The target is ArsR2, an arsenic resistance transcriptional regulator from Gammaproteobacteria: MNPSLLFKCLSDETRLLSTLLIYTENELCVCELMEALDDSQPKISRHLAQLRSCGLLADRRDRQWVYYRLHPDLGSWVHEILATTAGAEKERLSQALDKLHVMQCRPQSCA

The starting binder is an antibody Fv: VH: QVQLVQSGAEVKKPGASVKVSCKASGYNYNDPLIHWVRQAPGQGLEWMGRININIGWIKYAPRLQDRVTMTRDTSTSTVYMELSSLRSEDTAVYYCARQEGKHITYWGQGTTVTVSS VL: DVVMTQSPLSLPVTLGQPASISCKSSQSLVASDGQRYLNWFQQRPGQSPRRLIYWASNRASGVPDRFSGSGSGTDFTLKISRVEAEDVGVYYCMQDLAFPYTFGQGTRLEIK

Modelled complex:
């Protein structure tokens, strides 16, 4: 991971907000991101695949659920950029997190 | 390995404040959420809140939010819980606990706080 | 707040016999992802709590297979198939779906 790749990977608002939400909550699945961002599963899934492909996210499977977290090999400078950016987006992230923290049950799996 | 080491026991008078520390040795950036949970003598467990050690963001239990303050020092990987306007019913063991993935997984050794008149 | 109600609160058990602890929540602990946000902790005398079960039925690392969790919705159960002496302590259920996170009252397991 180098700075140019990082900023290219985060140049989309959905990828940026998804990454910041995961950074804040430790790990999230597609369903949680859909709820927090009020967005469609196909769009969220596509952006998560791009974030994984660029090396920013890793996924973990638990039975039928897939959870996304920051890639464990990221350098401290990436974490510092994300922390500063989360601070700049605090109000918007807080609104999204409020939705997530009162998340309603849905019958769909997080895949 | 991550270990949570808490500061030592405290004896306080009513109306005072107490600040308990919790150092996350072996800390990494991937599991940043530290919770505080207390247990009064012979009683059950009460969740007090959590802090993200990377960014300093906090969620407080509403029942305590007026009296509890959580802070962190990223340079030492240490979180702090301060409880003000102490009452005798605040006598408890105070635990920090680290979240792994979605769930509280590792617990500190606990810090006994005694509030006596 | 989600109220967590355990029963029984005191559970004397003969060594080698099974034990069962019930936990009921005031609202469903099943999130929109279909996952169950119910955990079980064990607290031995004089020790910090220890995670036993997460996601209602997943045993934590190092937990013996005599411990099992089950349930969904609002009704959950912890079972110990054969109680051993080291199982003495207090058992807590906890929900981590909604803030504030809340615990049951605890069930004290004792060897009679």
């Amino acid at each position: 991971m180098n700075p140019s790749l990082l900023f290219k990977c985060l140049s989309d608002e959905t990828r940026l907000l998804s990454t910041l939400l995961i950074y804040t909550e430790n790990e999230l699945c597609v369903c949680e991101l859909m709820e927090a961002l009020d967005d469609s599963q196909p769009k969220i899934s596509r952006h998560l695949a791009q974030l994984r492909s660029c090396g920013l996210l890793a996924d973990r499977r638990d039975r039928q659920w897939v959870y996304y977290r920051l890639h464990p090999d990221l350098g401290s400078w990436v974490h510092e950029i994300l922390a500063t950016t989360a601070g700049a987006e605090k109000e918007r992230l807080s609104q999204a997190l409020d939705k997530l923290h009162v998340m309603q049950c849905r019958p769909q799996s997080c895949a | 390995q991550v270990q949570l080491v808490q500061s030592g026991a405290e004896v306080k008078k009513p109306g005072a404040s107490v600040k308990v520390s919790c150092k996350a040795s072996g800390y990494n950036y991937n599991d940043p959420l530290i919770h505080w949970v207390r247990q009064a003598p012979g009683q059950g467990l009460e969740w007090m809140g959590r802090i993200n050690i990377n960014i300093g963001w906090i969620k407080y239990a509403p029942r305590l939010q007026d009296r509890v303050t959580m802070t962190r020092d990223t340079s030492t990987s240490t979180v702090y819980m301060e409880l003000s306007s102490l009452r005798s019913e605040d006598t408890a063991v105070y635990y920090c606990a680290r979240q792994e993935g979605k769930h509280i997984t590792y617990w500190g050794q606990g810090t006994t706080v005694t509030v006596s008149s | 707040d989600v109220v967590m109600t355990q029963s029984p609160l005191s559970l004397p058990v003969t060594l080698g016999q099974p034990a069962s602890i019930s936990c009921k929540s005031s609202q469903s602990l099943v999130a929109s992802d279909g996952q169950r946000y119910l955990n079980w902790f064990q607290q031995r005398p004089g020790q910090s709590p220890r995670r036993l079960i997460y996601w209602a039925s997943n045993r934590a690392s190092g937990v013996p297979d005599r411990f099992s969790g089950s349930g969904s919705g609002t009704d959950f159960t912890l079972k110990i198939s054969r109680v051993e002496a080291e199982d003495v302590g207090v058992y807590y259920c906890m929900q981590d779906l909604a803030f504030p996170y809340t615990f049951g009252q605890g069930t004290r397991l004792e060897i009679k």

Binder residues carry HC (heavy chain) or LC (light chain), and unprefixed residues belong to the target. Numbering runs sequentially along each chain. The HC loops cover Y23 to E27, E32 and the helical surface from S76 to L93, while the LC loops meet D62 to Y67 and the C-terminal region. All structures and binding effects here are computed estimates that only experiments could confirm. Each candidate is compared with the reference, the best design so far.

We begin with HC N54->Y/K102->R. HC N54 rests on Y23, while HC K102 lies against E27 and Y67 and forms a salt bridge with E32. The variant is predicted to perform on par with the reference and is not kept. Both new residues retain these contacts, and the arginine adds a hydrogen bond to the E27 backbone. Preserving the charge probably makes that exchange tolerable.

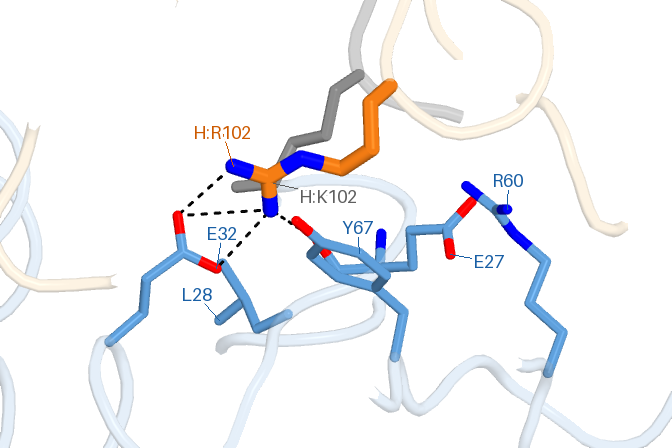
HC K102->R near E27, E32 and Y67, with the old side chain gray, the new one orange and target residues blue. The close-ups each come from a single predicted structure, whose polar contacts are dashed; a bond that most other predictions lack is treated as absent in the text.

In LC G34->V/S57->Y, the glycine only grazes W65 and Q108, and the serine hydrogen-bonds to R63. The pair leaves the modelled hold about as it was, so the reference stays. Valine settles against W65 and Q108, but tyrosine finds no lasting partner. A gain and a loss may cancel.

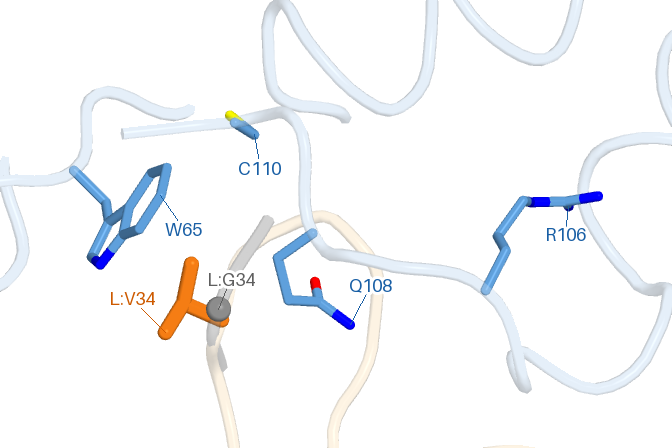
LC G34->V beside W65 and Q108.

HC R50->N/LC Q35->T replaces an arginine salt-bridged to E25 and a glutamine lying on W65. Relative to the reference, it greatly weakens the predicted association. No reliable pose emerges, so new contacts cannot be read. Losing the countercharge to E25 is a plausible cause, though neither substitution is tested alone.

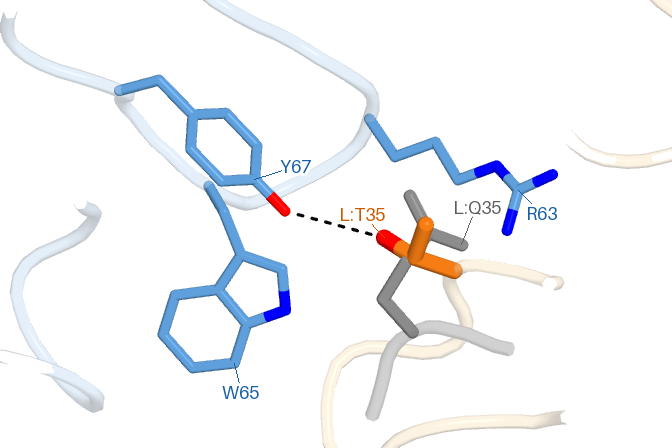
LC Q35->T with R63, W65 and Y67.

HC Y29->L/R50->N/N52->D involves, respectively, packing against S76 and H79, the E25 salt bridge, and a hydrogen bond to the T24 backbone. Computed target engagement is sharply reduced, and the binder cannot be placed with confidence. The recurrence of HC R50->N adds suspicion, although an aspartate near E25 could also be repelled.

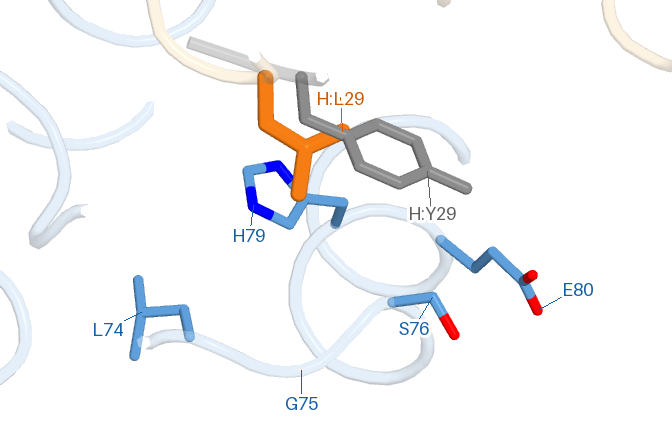
HC Y29->L near S76 and H79, with the variant laid onto the earlier design's pose.

HC K102->E/LC G34->W changes the lysine paired with E32 and the glycine skirting W65 and Q108. Set against the reference, its predicted binding is far inferior. The pose is uncertain, but glutamate would probably repel E27 and E32, and the bulky tryptophan may be hard to accommodate.

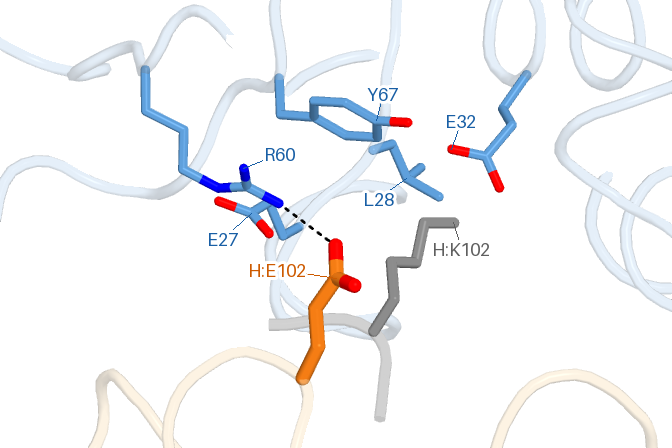
HC K102->E among E27, E32, R60 and Y67.

HC N52->S/K102->R alters the asparagine bonded to the T24 backbone and, again, the partner of E32. With both in place, the binder is expected to underperform the reference by a wide margin. There is no dependable structure to inspect. Since arginine is tolerated in the first candidate, suspicion falls on serine, which may be too short to reach the backbone.

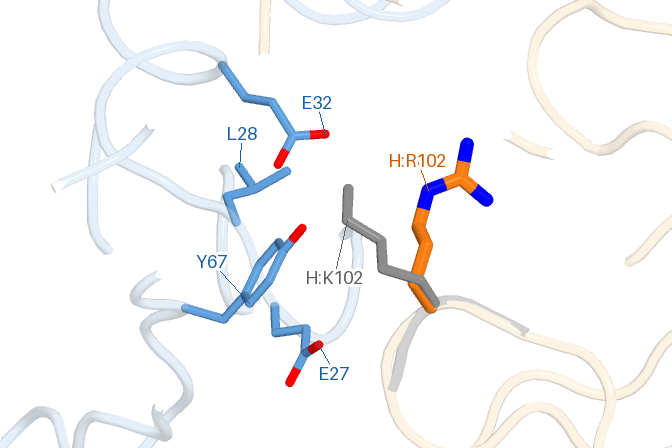
HC K102->R near E27, E32 and Y67, with the variant superimposed on the earlier design's pose.

In HC P32->N/HC K102->R/LC D33->Y, the proline rests on N26 and the lysine pairs with E32. The aspartate touches C29, W65 and C110, has a backbone hydrogen bond to W65, and sits near the like-charged E32. This variant is predicted to perform better and becomes the reference.

HC N32 hydrogen-bonds to the Y23 backbone and, through its own backbone, to N26. HC R102 bridges both E25 and E32, and LC Y33 lies against C31, E32 and W65. Added polar bonds and relief of charge repulsion may both contribute.

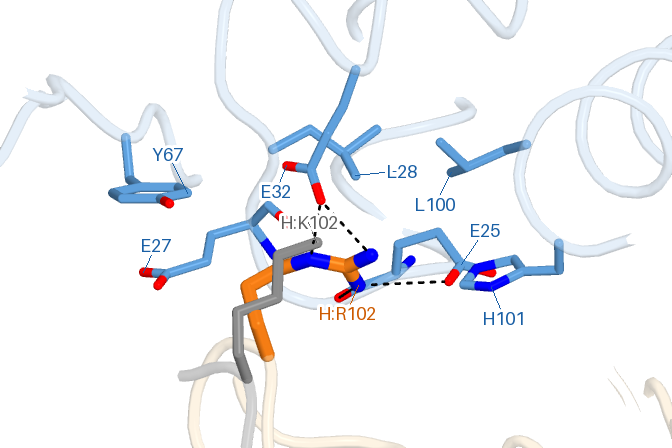
HC K102->R amid E25, E27, L28, E32 and Y67.

HC R102->P/LC N58->G replaces that doubly bridged arginine and an asparagine hydrogen-bonded to D62 and R63. It leaves the modelled hold looser. Proline keeps only a contact with E27, and glycine hardly reaches R63. The likely cost is the loss of polar partners on both chains.

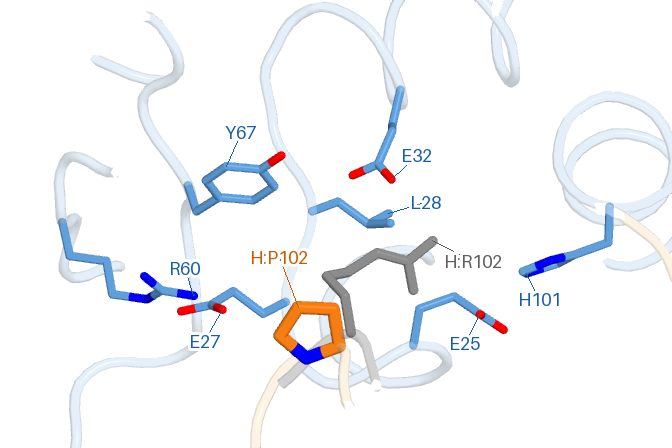
HC R102->P with E25, E27, E32 and Y67.

HC N54->Y/LC Y37->L changes the asparagine on Y23 and a tyrosine hydrogen-bonded to E32. It strengthens the predicted association, and both substitutions are carried forward. HC Y54 stays on Y23, LC L37 meets Q104, and LC L97 gains contact with Q104 and C105. HC N52 adds a bond to the Y23 backbone, while HC R102 lets go of E25. Because the first candidate contains HC N54->Y without benefit, the new LC packing is the more tempting explanation, though it is not isolated.

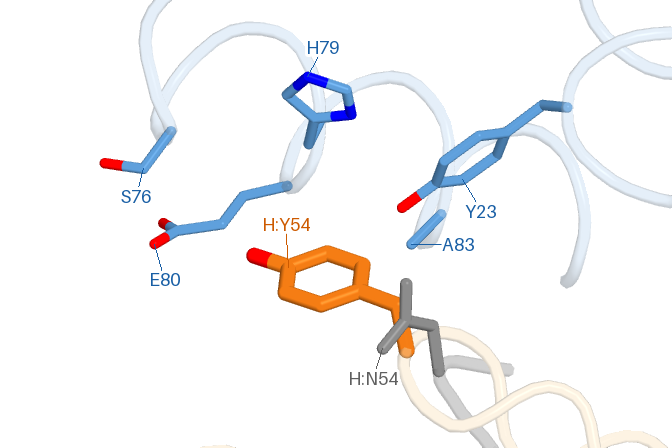
HC N54->Y beside Y23, H79 and A83.

In HC N32->T/HC L33->Q/LC N58->Q, the outgoing residues respectively bond to N26 through the backbone, lie across E25 and N26, and hydrogen-bond to R63. Against the reference, computed binding proves far inferior. Yet HC T32 and LC Q58 keep their partners, and HC Q33 bonds to the T24 backbone. The loss of leucine packing may matter, along with lost bonds from HC N52 and HC R102 to the Y23 and E27 backbones.

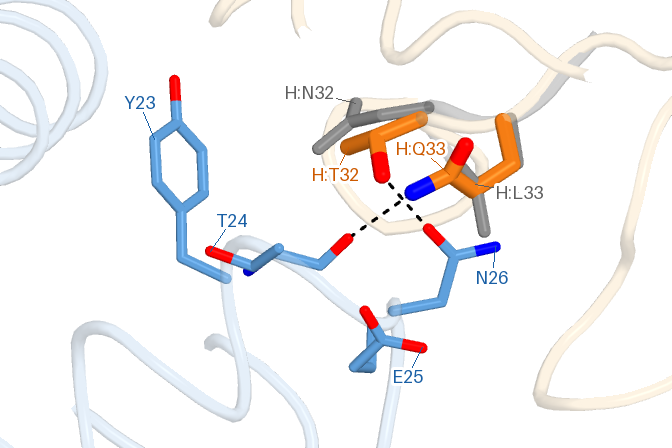
HC N32->T/L33->Q along Y23, T24, E25 and N26.

HC Y29->F/N32->R alters the tyrosine on S76 and H79 and the asparagine bonded to N26. With these in place, the binder is predicted to fall far short of the reference. Phenylalanine retains only H79, while arginine bonds to the backbones of I22, Y23 and N26. Elsewhere contacts shift both ways, with HC N52 losing Y23 and LC Q35 losing Y67. The contacts do not readily explain so large a drop.

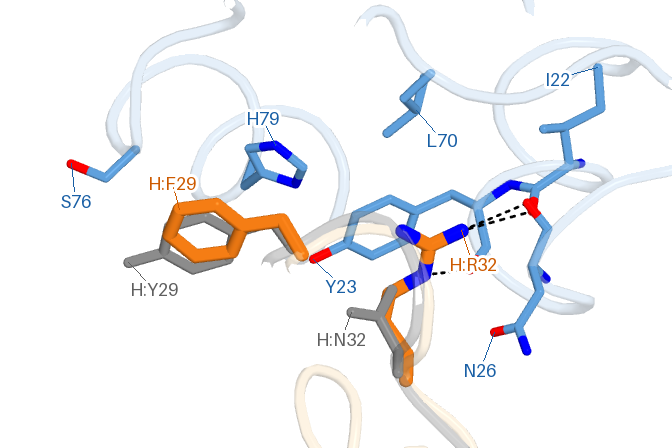
HC Y29->F/N32->R with I22, Y23, N26, S76 and H79.

HC Y29->L/HC L33->F/LC S32->N changes residues resting on S76 and H79, on E25 and N26, and on M103. The variant performs far worse in the prediction. Both HC replacements keep their neighbours, and LC N32 engages R106 through S109. However, HC Q99 and HC G101 lose their backbone bonds to N26, and HC N52 loses its bond to Y23. The larger phenylalanine may disturb this network.

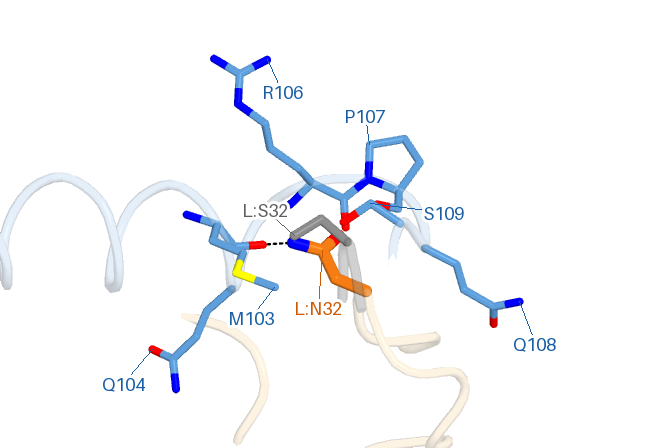
LC S32->N near M103, R106, P107, Q108 and S109.

In HC N30->M/LC G34->L, the asparagine hydrogen-bonds to the L70 backbone and the glycine brushes W65. The expected hold is looser than that of the reference. Methionine lies against R69 and P72, leucine makes no stable contact, and LC N58 loses its bond to R63. The new packing apparently fails to repay the lost hydrogen bonds.

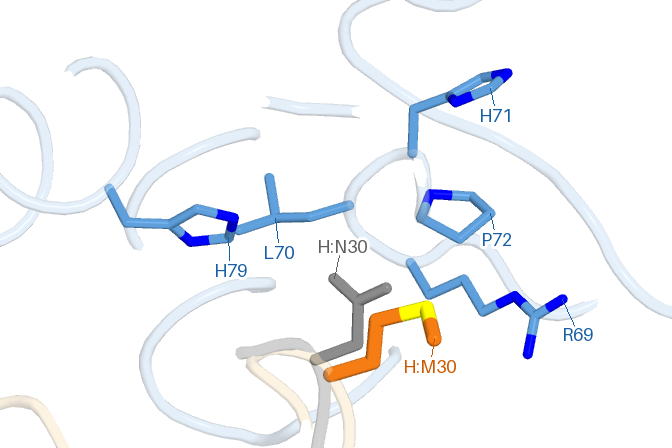
HC N30->M beside R69, L70 and P72.

HC Y54->V/LC L97->N/LC A98->M replaces the tyrosine on Y23, the leucine on Q104 and C105, and an alanine just reaching C105. It weakens the computed association. Valine still meets Y23, asparagine bonds to the Q104 backbone, and methionine rests on C105. Exchanging a nonpolar leucine for an amide may be costly, as may the smaller side chain at HC 54.

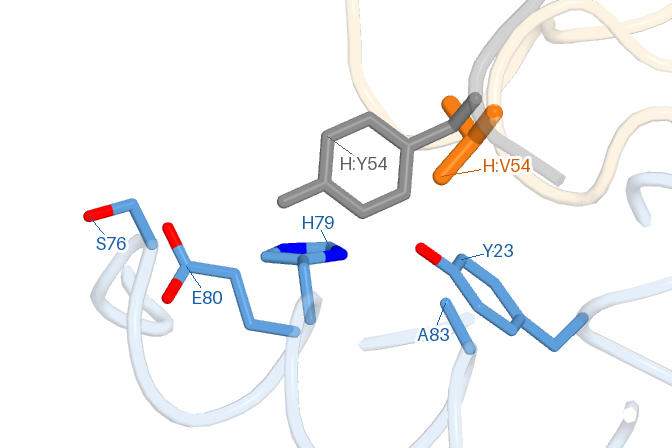
HC Y54->V with Y23, H79 and A83.

HC Y54->Q/LC A31->N changes the same tyrosine on Y23 and an alanine at the fringe of Q104 and Q108. Predicted target engagement is improved, and this candidate becomes the reference. Glutamine still lies on Y23, and asparagine remains as peripheral as alanine, so the contacts leave the gain unexplained.

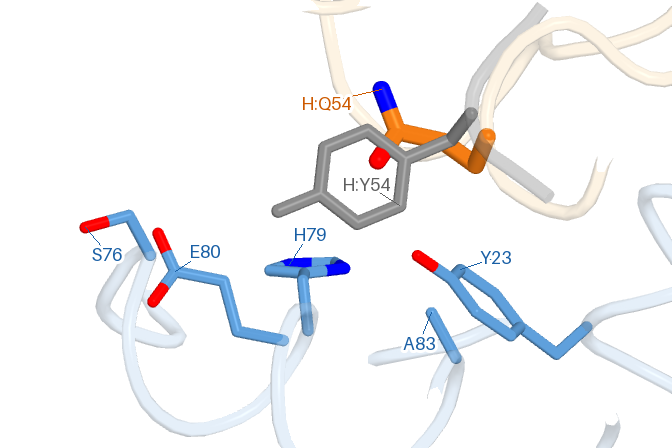
HC Y54->Q near Y23, H79 and E80.

HC Q54->Y/LC N31->T revisits the glutamine on Y23 and the asparagine skimming Q104 and Q108. Set against the reference, its modelled binding is inferior. Tyrosine now scarcely meets Y23, and threonine has no persistent contact. That poorer fit may be responsible, even though HC R102 regains its salt bridge with E25.

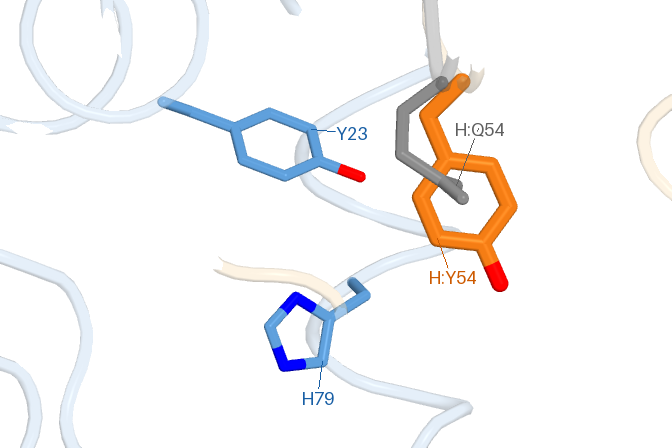
HC Q54->Y beside Y23 and H79.

The best design carries HC P32->N/N54->Q/K102->R and LC A31->N/D33->Y/Y37->L. It has a confidently modelled interface and is predicted to bind far better than the start.

Its sequence is: VH: QVQLVQSGAEVKKPGASVKVSCKASGYNYNDNLIHWVRQAPGQGLEWMGRINIQIGWIKYAPRLQDRVTMTRDTSTSTVYMELSSLRSEDTAVYYCARQEGRHITYWGQGTTVTVSS VL: DVVMTQSPLSLPVTLGQPASISCKSSQSLVNSYGQRLLNWFQQRPGQSPRRLIYWASNRASGVPDRFSGSGSGTDFTLKISRVEAEDVGVYYCMQDLAFPYTFGQGTRLEIK

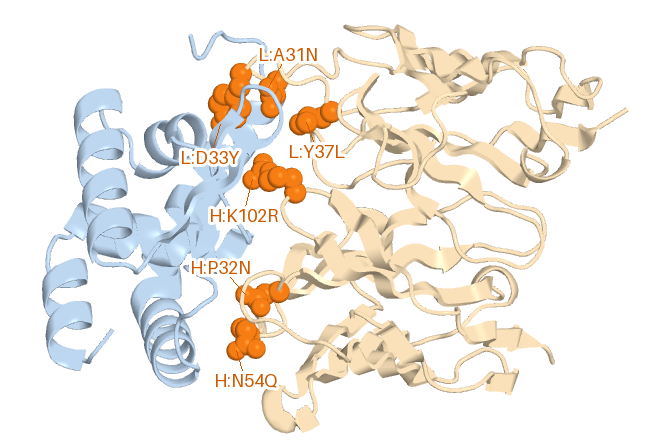
The final complex, with the target pale blue, the binder pale orange and side chains that differ from the start as orange spheres.

The predictions favor positive side chains facing this target's glutamates, with HC R50 at E25 and HC R102 at E32. They also favor hydrogen bonds to the target backbone from the short amides HC N52 and HC N30, and a close fit around N26, where HC L33 packs and the backbones of HC N32, HC Q99 and HC G101 form bonds. Aromatic and nonpolar residues cover the helices (HC Y29, HC I55 and HC W57), the W65 and Y67 patch (LC W55), and Q104 and C105 (LC L97). Neutral LC Y33 suits the surroundings of E32, LC N58 partners R63, and HC Q54 rests on Y23.

The changes to avoid appear to be removing or reversing those positive charges, replacing HC N52 with serine or aspartate, and making HC L33 polar or bulkier. Because every candidate combines substitutions, these single-position preferences remain inferences.